# Pairing two helices with a mixed greasy and acidic surface on PasA

The target was PasA protein from Oceanospirillaceae, possibly a single domain of it. The site poses a mixed chemical problem. A loop supplies the nonpolar side chains Leu76 and Val77, followed by Thr78. The helix after it presents Gly79 and Thr82 next to the acidic Glu80 and Glu83, then Val86. Beyond that helix lie Asp89, Asp90, Ser91 and Tyr92, and Asn152 and Glu155 sit near one edge. A binder has to cover greasy patches, satisfy polar groups and cope with negative charge, all within a small area.

Target sequence: MSQWLGFTNQKLYQARLLLDKSTQEEGPTALNDALEQGGLYLLYDAYVSYLNEVATVAHCPTPVESLDTLLTNTPLVTGEMTELRVLFDDSYSWLTAMLRAISDQAQPGSSSPSVMPVKPRGNLIAASSEPTSNARQWWQSLSDLIDSQRENRQES

The binder was a 66-residue minibinder whose two helices both faced this site. Many of its side chains were arginines.

Starting binder sequence: ESFLERQLRGHRRILRRLRRRLRRLIRSGSGSPSSRRQIREARAQIRYVRERFRRVMALLEAEANQ

Co-folded model of the target and the binder:
């Protein structure tokens, strides 16, 4: 668990900083959109870094760039890899939604969930009806998965 | 507990969770197309994890028979 654990933690922290800032209603819409998009890229970096953390535990060569590569590179079957694959194969999981959103924001013509028309900021109803950023929810889901899997490894 | 034994324990935990989920889906199932799809998906997930569990068992048996 050499340098990948620290790198994962760094990327999660950086993503959280941008995603928390992106929900502030006081900033320009374009800035909040950029913060969310940047946060999603950092969240992706955290995900890929975590795959390398798992690879290291399984004594697989690093770096890996995807779950498919990780599973192809190892004859060894770890519970972490299996759990990740179950999520990845579920088209309705938070992981699939997260990865799709990250892929979509790299393509022309796609709309970011946070790209909005220029309208008055701050809306009394928006505080109660405006959804929390999907990206912030994905951050929490990834962080919880990583924490759970790290905790399970320490129980032995 | 060896590394392979830890992987068996991890896969058992996943299987227990998925089997619990399947039981809930069946108990609350409406018979609708959406409900049936969820049950089929849950069964497929269990089959996948059982296959992985069997692979870990095979590796452990090979290690013991060296």
């Amino acid at each position: 668990m050499s340098q990948w654990l620290g790198f994962t933690n760094q990327k999660l922290y950086q993503a959280r900083l941008l995603l928390d800032k992106s929900t502030q209603e006081e900033g320009p819409t374009a800035l909040n959109d950029a913060l969310e998009q940047g946060g999603l890229y950092l969240l992706y970096d955290a995900y890929v870094s975590y795959l390398n953390e798992v690879a290291t535990v399984a004594h697989c060569p690093t770096p890996v760039e995807s779950l498919d590569t990780l599973l192809t590179n190892t004859p060894l079957v770890t519970g972490e890899m299996t759990e990740l694959r179950v999520l990845f194969d579920d088209s309705y999981s938070w992981l699939t939604a997260m990865l799709r959103a990250i892929s979509d924001q790299a393509q022309p013509g796609s709309s970011s969930p946070s790209v909005m028309p220029v309208k008055p900021r701050g809306n009394l109803i928006a505080a109660s009806s405006e959804p929390t950023s999907n990206a912030r929810q994905w951050w929490q889901s990834l962080s919880d998965l990583i924490d759970s899997q790290r905790e399970n490894r320490q129980e032995s | 507990e060896s590394f392979l034994e830890r992987q068996l324990r991890g896969h058992r935990r996943i299987l227990r969770r998925l089997r619990r989920r399947l039981r809930r889906l069946i108990r609350s199932g409406s018979g609708s197309p959406s409900s049936r799809r969820q049950i089929r998906e849950a069964r497929a997930q269990i089959r996948y994890v059982r296959e992985r569990f069997r692979r870990v068992m095979a590796l452990l048996e090979a290690e013991a028979n060296q």

No assay stands behind these notes: a structure prediction model supplied both the complexes and the verdicts on binding. Each variant was compared with the baseline, meaning the best design up to that point.

## p.Gln7Arg

Gln7, on the binder's first helix, was replaced by arginine. The variant was much less likely to bind, by the model, and the baseline was kept. Gln7 had packed against target Thr78 and hydrogen-bonded to the backbone of Gly79. With Arg7 the model settled on no reliable placement of the binder, so there were no new contacts to read. The longer, charged side chain may have been hard to accommodate where a neutral one had sat.

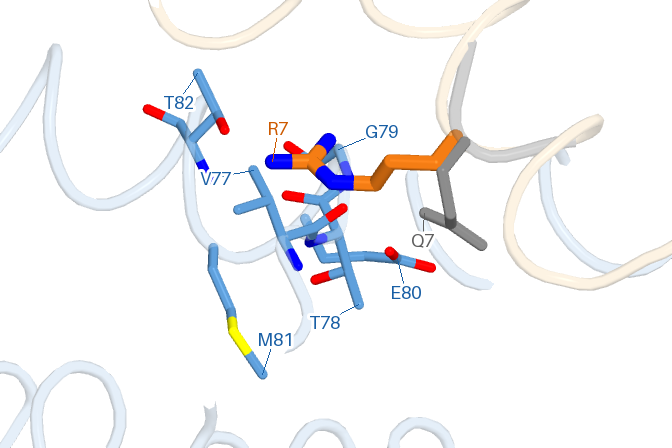
Close-up of p.Gln7Arg laid onto the earlier design's pose, with the old side chain in gray, the new one in orange and target residues Val77, Thr78, Gly79, Glu80, Met81 and Thr82 in blue. Dashes in these pictures mark polar contacts in a single prediction; the text follows the consensus of the predictions, so the two can differ.

## p.Arg52Met

On the second helix, Arg52 was replaced by methionine. This variant was predicted to bind more tightly than the baseline, and Met52 was carried forward. Arg52 had lain against target Val77 and hydrogen-bonded to Thr82. Met52 gave up that hydrogen bond but packed on both residues, while the binder's Leu4 gained contact with Leu76. An uncharged, flexible side chain probably suits the nonpolar Val77 better than arginine does.

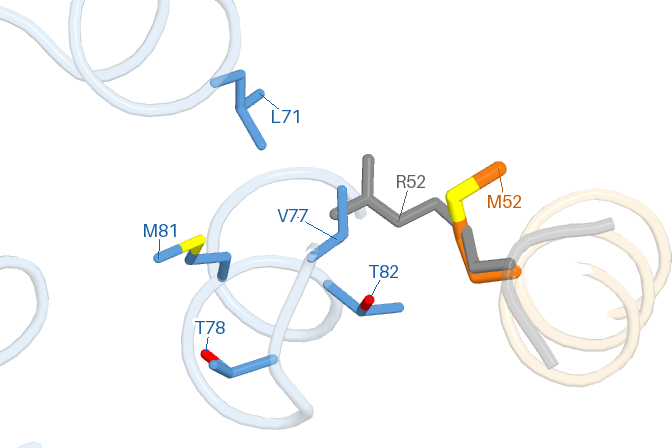
Close-up of p.Arg52Met with target residues Leu71, Val77, Thr78, Met81 and Thr82.

## p.His11Gln

His11, in the middle of the first helix, was replaced by glutamine. By the model, the variant was less likely to bind, and histidine stayed. His11 had packed on target Thr78 and Thr82 and hydrogen-bonded to Thr82. Gln11 kept the bond to Thr82 and added hydrogen bonds to the backbone of Val77 and Thr78, yet it no longer packed on Thr78. More hydrogen bonds did not bring a better prediction here; the loss of the aromatic ring's packing may have mattered more.

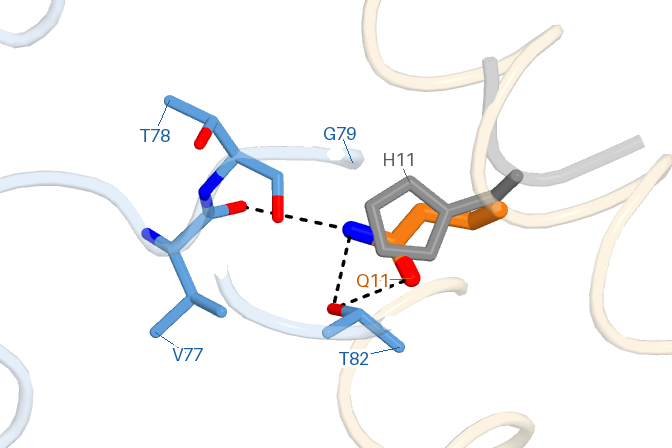
Close-up of p.His11Gln with target residues Val77, Thr78, Gly79 and Thr82.

## p.Val49Asp

Val49, on the second helix, was replaced by aspartate. The result was a much lower predicted likelihood of binding, so the baseline did not change. Val49 had packed against target Thr82, and with Asp49 the model no longer gave a dependable pose. A likely reason is that a negative charge took the place of a nonpolar contact on a surface that already carries several acidic residues.

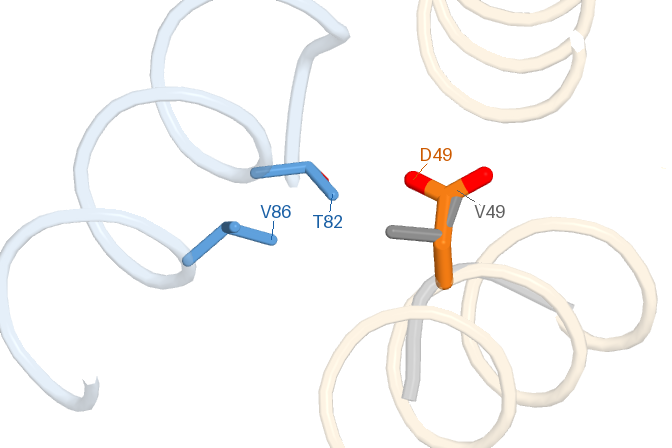
Close-up of p.Val49Asp laid onto the earlier design's pose, with target residues Thr82 and Val86.

## p.Gln7Asn

Position 7 was revisited, this time with asparagine, which has the same amide group on a shorter side chain. The variant was much less likely to bind, by the model, and Gln7 was retained. The contacts do not readily account for so large a drop. Asn7 still packed on target Thr78 and hydrogen-bonded to the backbone of Gly79, and also to that of Val77. Elsewhere, the binder's Phe3 gained packing on Thr78, while Leu4 lost its contact with Leu76.

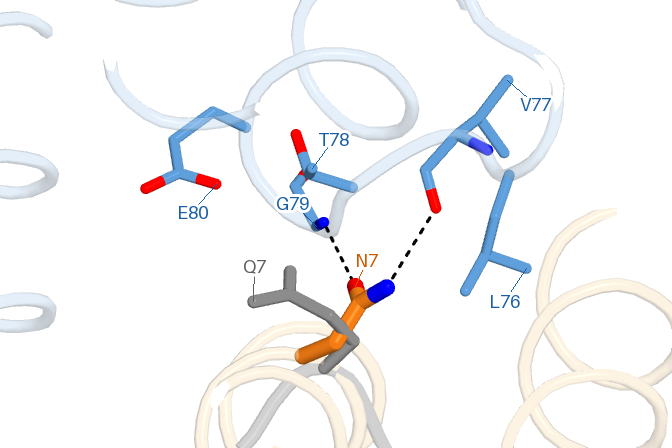
Close-up of p.Gln7Asn with target residues Leu76, Val77, Thr78, Gly79 and Glu80.

## p.Arg13His

Arg13, at the edge of the first helix's contact surface, was replaced by histidine. Predicted binding was about the same, and arginine remained in the baseline. Arg13 had packed on and hydrogen-bonded to target Asn152, whereas His13 made no lasting contact with the target. That the loss cost so little suggests that this polar contact at the edge contributed little to the prediction.

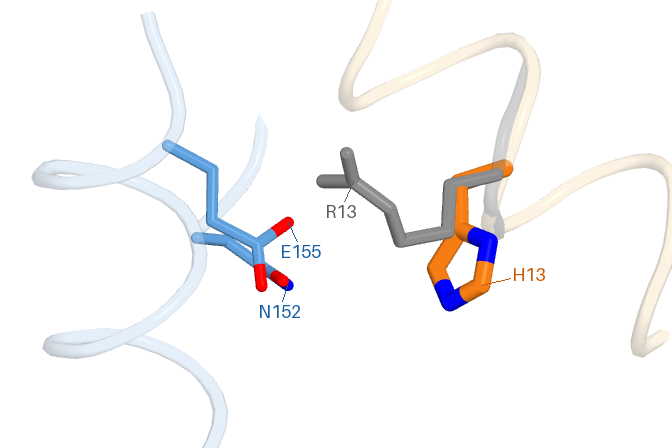
Close-up of p.Arg13His with target residues Asn152 and Glu155.

## p.Gly10Phe

Gly10, on the first helix, was replaced by phenylalanine. The variant was more likely to bind, by the model, and Phe10 joined Met52 in the baseline. Glycine has no side chain to offer and had made no steady contact. Phe10 packed on target Gly79, Glu80 and Glu83, and the binder's Phe3 gained packing on Val57. The large aromatic side chain probably helped by covering surface that glycine had left open.

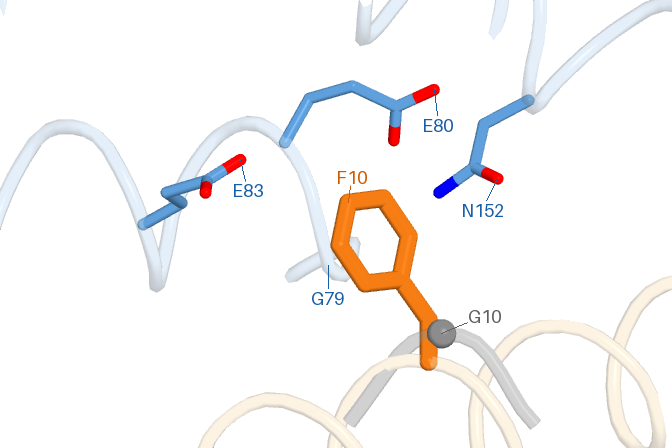
Close-up of p.Gly10Phe with target residues Gly79, Glu80, Glu83 and Asn152.

## p.Arg17Gln

Further along the first helix, Arg17 was replaced by glutamine. The model saw next to no difference in binding, and Arg17 was kept. Arginine had formed a salt bridge with target Glu83; the neutral Gln17 made only slight contact with that residue. The salt bridge therefore appears to have added little to the prediction, perhaps because it was exposed to water.

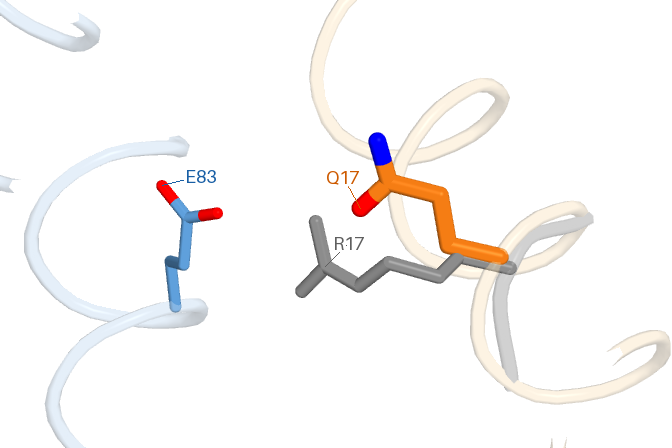
Close-up of p.Arg17Gln with target residue Glu83.

## p.Tyr48Phe

Tyr48, on the second helix, was replaced by phenylalanine, which removes only the hydroxyl group. The variant was predicted to bind about as tightly as the baseline, which stood. Tyr48 had packed on target Arg85, and Phe48 packed on both Arg85 and Thr82. No hydrogen bond from the tyrosine had been seen, so the aromatic ring is probably the part that matters for contact.

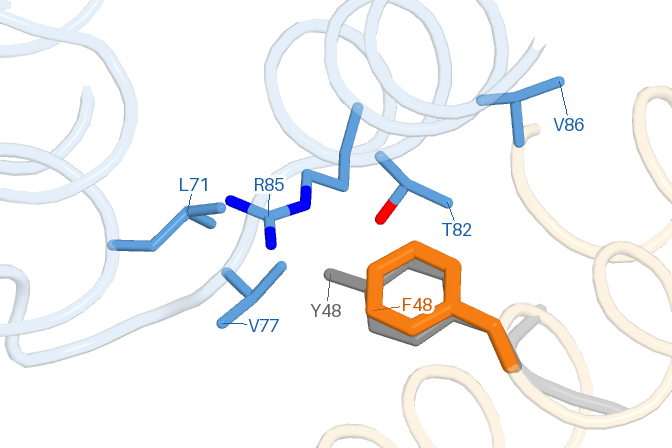
Close-up of p.Tyr48Phe with target residues Leu71, Val77, Thr82, Arg85 and Val86.

## p.Leu59Tyr

Leu59, near the far end of the second helix, was replaced by tyrosine. Predicted binding held level, and leucine stayed. Leu59 had only grazed target Leu76. Tyr59 packed on that residue and hydrogen-bonded to the backbone of Pro75, and Met52 gained packing on Thr82. Against this, the binder's Phe3 lost its contact with Val57, which may have offset the gains.

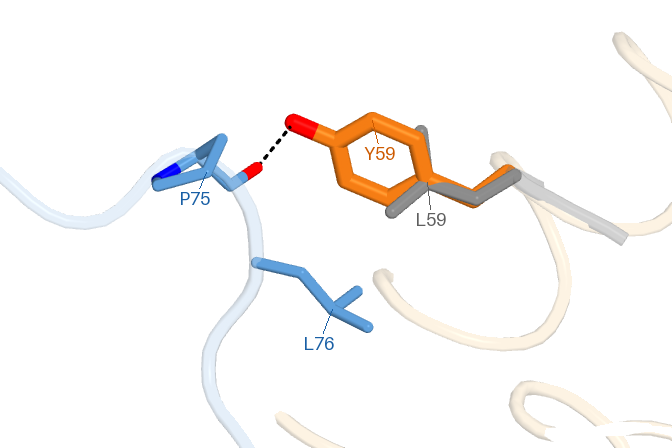
Close-up of p.Leu59Tyr with target residues Pro75 and Leu76.

## p.Arg37Thr

Arg37, early in the second helix, was replaced by threonine. This variant was more likely to bind, by the model, and Thr37 was carried forward with Met52 and Phe10. The direct exchange looked unfavorable: Arg37 had hydrogen-bonded to target Ser91, while Thr37 only brushed Tyr92. The gains were next door, where the binder's Ser34 packed on Tyr92, and Glu41 packed on Ser91 and hydrogen-bonded to its backbone. Removing the bulky arginine may have let these neighbors settle closer.

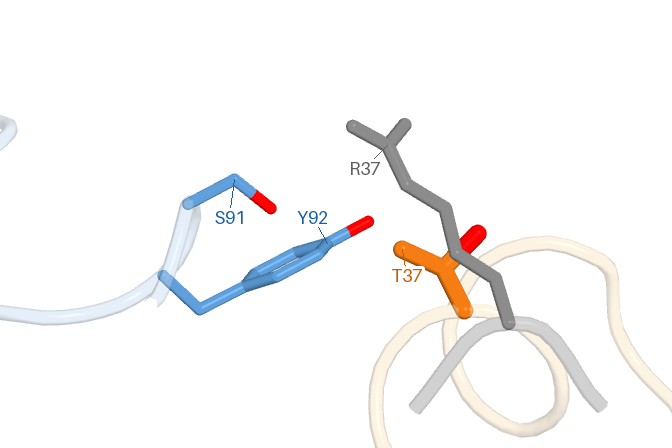
Close-up of p.Arg37Thr with target residues Ser91 and Tyr92.

## p.Arg13Gln

Arg13 was replaced again, now by glutamine. There was no real change in predicted binding, and the baseline kept its arginine. In this baseline Arg13 made only marginal contact with target Asn152, and Gln13 did the same. The binder's Phe3 lost its packing on Val57. As with histidine, the prediction seemed tolerant of a change at this edge position.

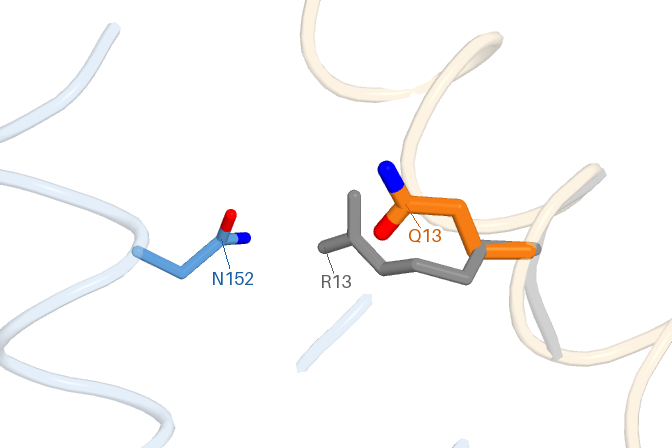
Close-up of p.Arg13Gln with target residue Asn152.

## p.His11Ser

His11 was replaced by serine, a much smaller polar residue. The variant was predicted to bind more weakly, and His11 was retained. The packing on target Thr78 and Thr82 and the hydrogen bond to Thr82 all disappeared, leaving Ser11 without a steady contact. Phe3 and Leu4 of the binder also lost their packing on Val57 and Leu76. New salt bridges from the binder's Arg9 and Arg13 to Glu155 did not make up for this. Serine is probably too small to fill the space left by the ring.

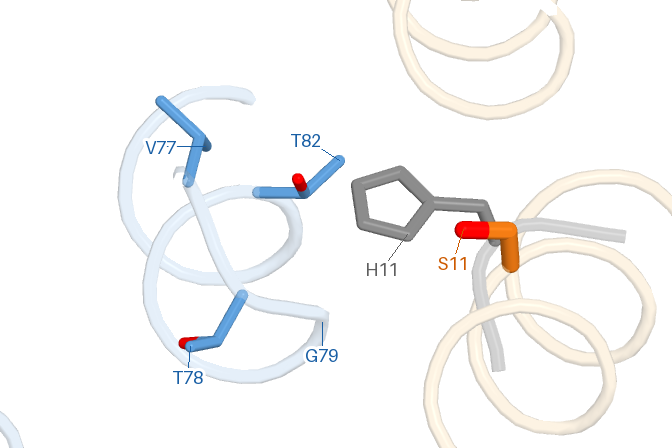
Close-up of p.His11Ser with target residues Val77, Thr78, Gly79 and Thr82.

## p.Gln7Asn on the later baseline

The asparagine replacement was repeated in the baseline that now held Phe10, Met52 and Thr37. This time the model rated binding about the same, and Gln7 stayed. Asn7 reproduced both of glutamine's contacts, packing on target Thr78 and hydrogen-bonding to the backbone of Gly79. The earlier test had lacked Phe10 and Thr37, so one or both may have made the binder more tolerant, though nothing here separates them.

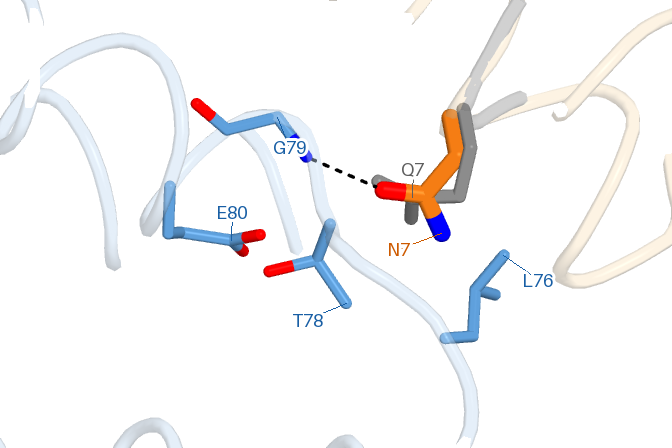
Close-up of p.Gln7Asn in the later baseline, with target residues Leu76, Thr78, Gly79 and Glu80.

## p.Glu41Lys

Glu41, on the second helix, was replaced by lysine, reversing its charge. The variant was less likely to bind, by the model, and glutamate was kept. Glu41 sat near the like-charged target Asp90, so a positive residue might have seemed the better match. But Glu41 also packed on Ser91 and hydrogen-bonded to its side chain and backbone, whereas Lys41 only skimmed Ser91 and Tyr92. The binder's Arg21 lost its salt bridge with Asp90, and Ser34 and Gln38 lost their packing on Tyr92. The lost polar contacts with Ser91 probably outweighed any relief of charge repulsion.

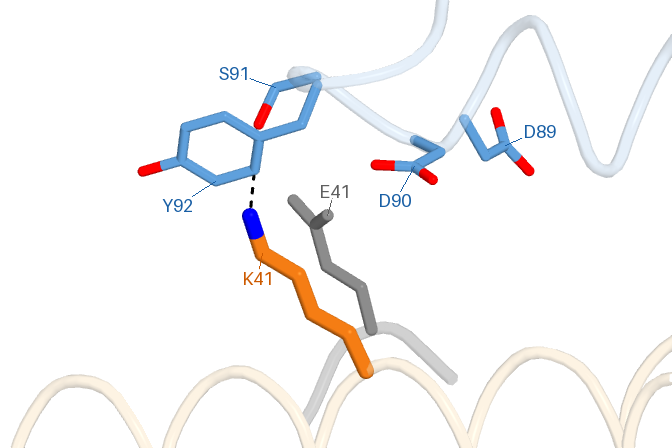
Close-up of p.Glu41Lys with target residues Asp89, Asp90, Ser91 and Tyr92.

## p.Arg9Met

Arg9, on the first helix, was replaced by methionine. Predicted binding was essentially unchanged, and Arg9 remained. Neither side chain made a steady contact with the target, which fits the flat result.

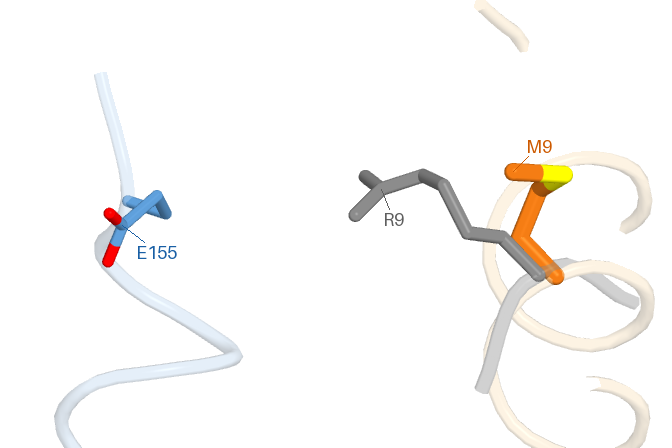
Close-up of p.Arg9Met with target residue Glu155.

## The best design

The best design carried p.Gly10Phe + p.Arg37Thr + p.Arg52Met. It was much more likely to bind than the starting binder, by the model, and its interface was predicted with confidence.

Best binder sequence: ESFLERQLRFHRRILRRLRRRLRRLIRSGSGSPSSRTQIREARAQIRYVREMFRRVMALLEAEANQ

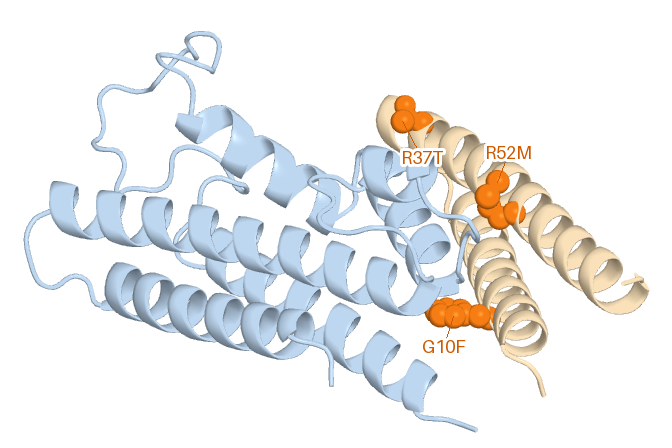
The whole final complex, with the target in pale blue, the binder in pale orange and the side chains that differ from the start as orange spheres.

## What this target wants from a binder

The predictions favor nonpolar side chains facing the loop and the start of the helix that follows it. In the best design, Phe3 and Leu4 covered Leu76, Met52 covered Val77, and Val49 packed on Thr82. Methionine was favored over arginine at position 52, and aspartate at position 49 is best avoided. A large aromatic residue at position 10 is favored over glycine, covering Gly79, Glu80 and Glu83.

Position 11 favors histidine, which both packs and hydrogen-bonds; glutamine and serine each fared worse. Position 7 favors a neutral amide that reaches the backbone of Gly79. Arginine there was strongly disfavored, and asparagine was tolerated only in the later baseline, for reasons that remain open.

Around Ser91 and Tyr92, the predictions favor glutamate at position 41 and a small residue at position 37, with Ser34 and Gln38 packing on Tyr92. Matching charges alone is a poor guide: lysine at 41 did worse despite the nearby Asp90, and losing the salt bridge from Arg17 to Glu83 changed little. Positions 9 and 13 tolerated the replacements tried, as did 48, where an aromatic ring was always present, and 59. They offer room for other design needs, but little predicted gain in binding so far.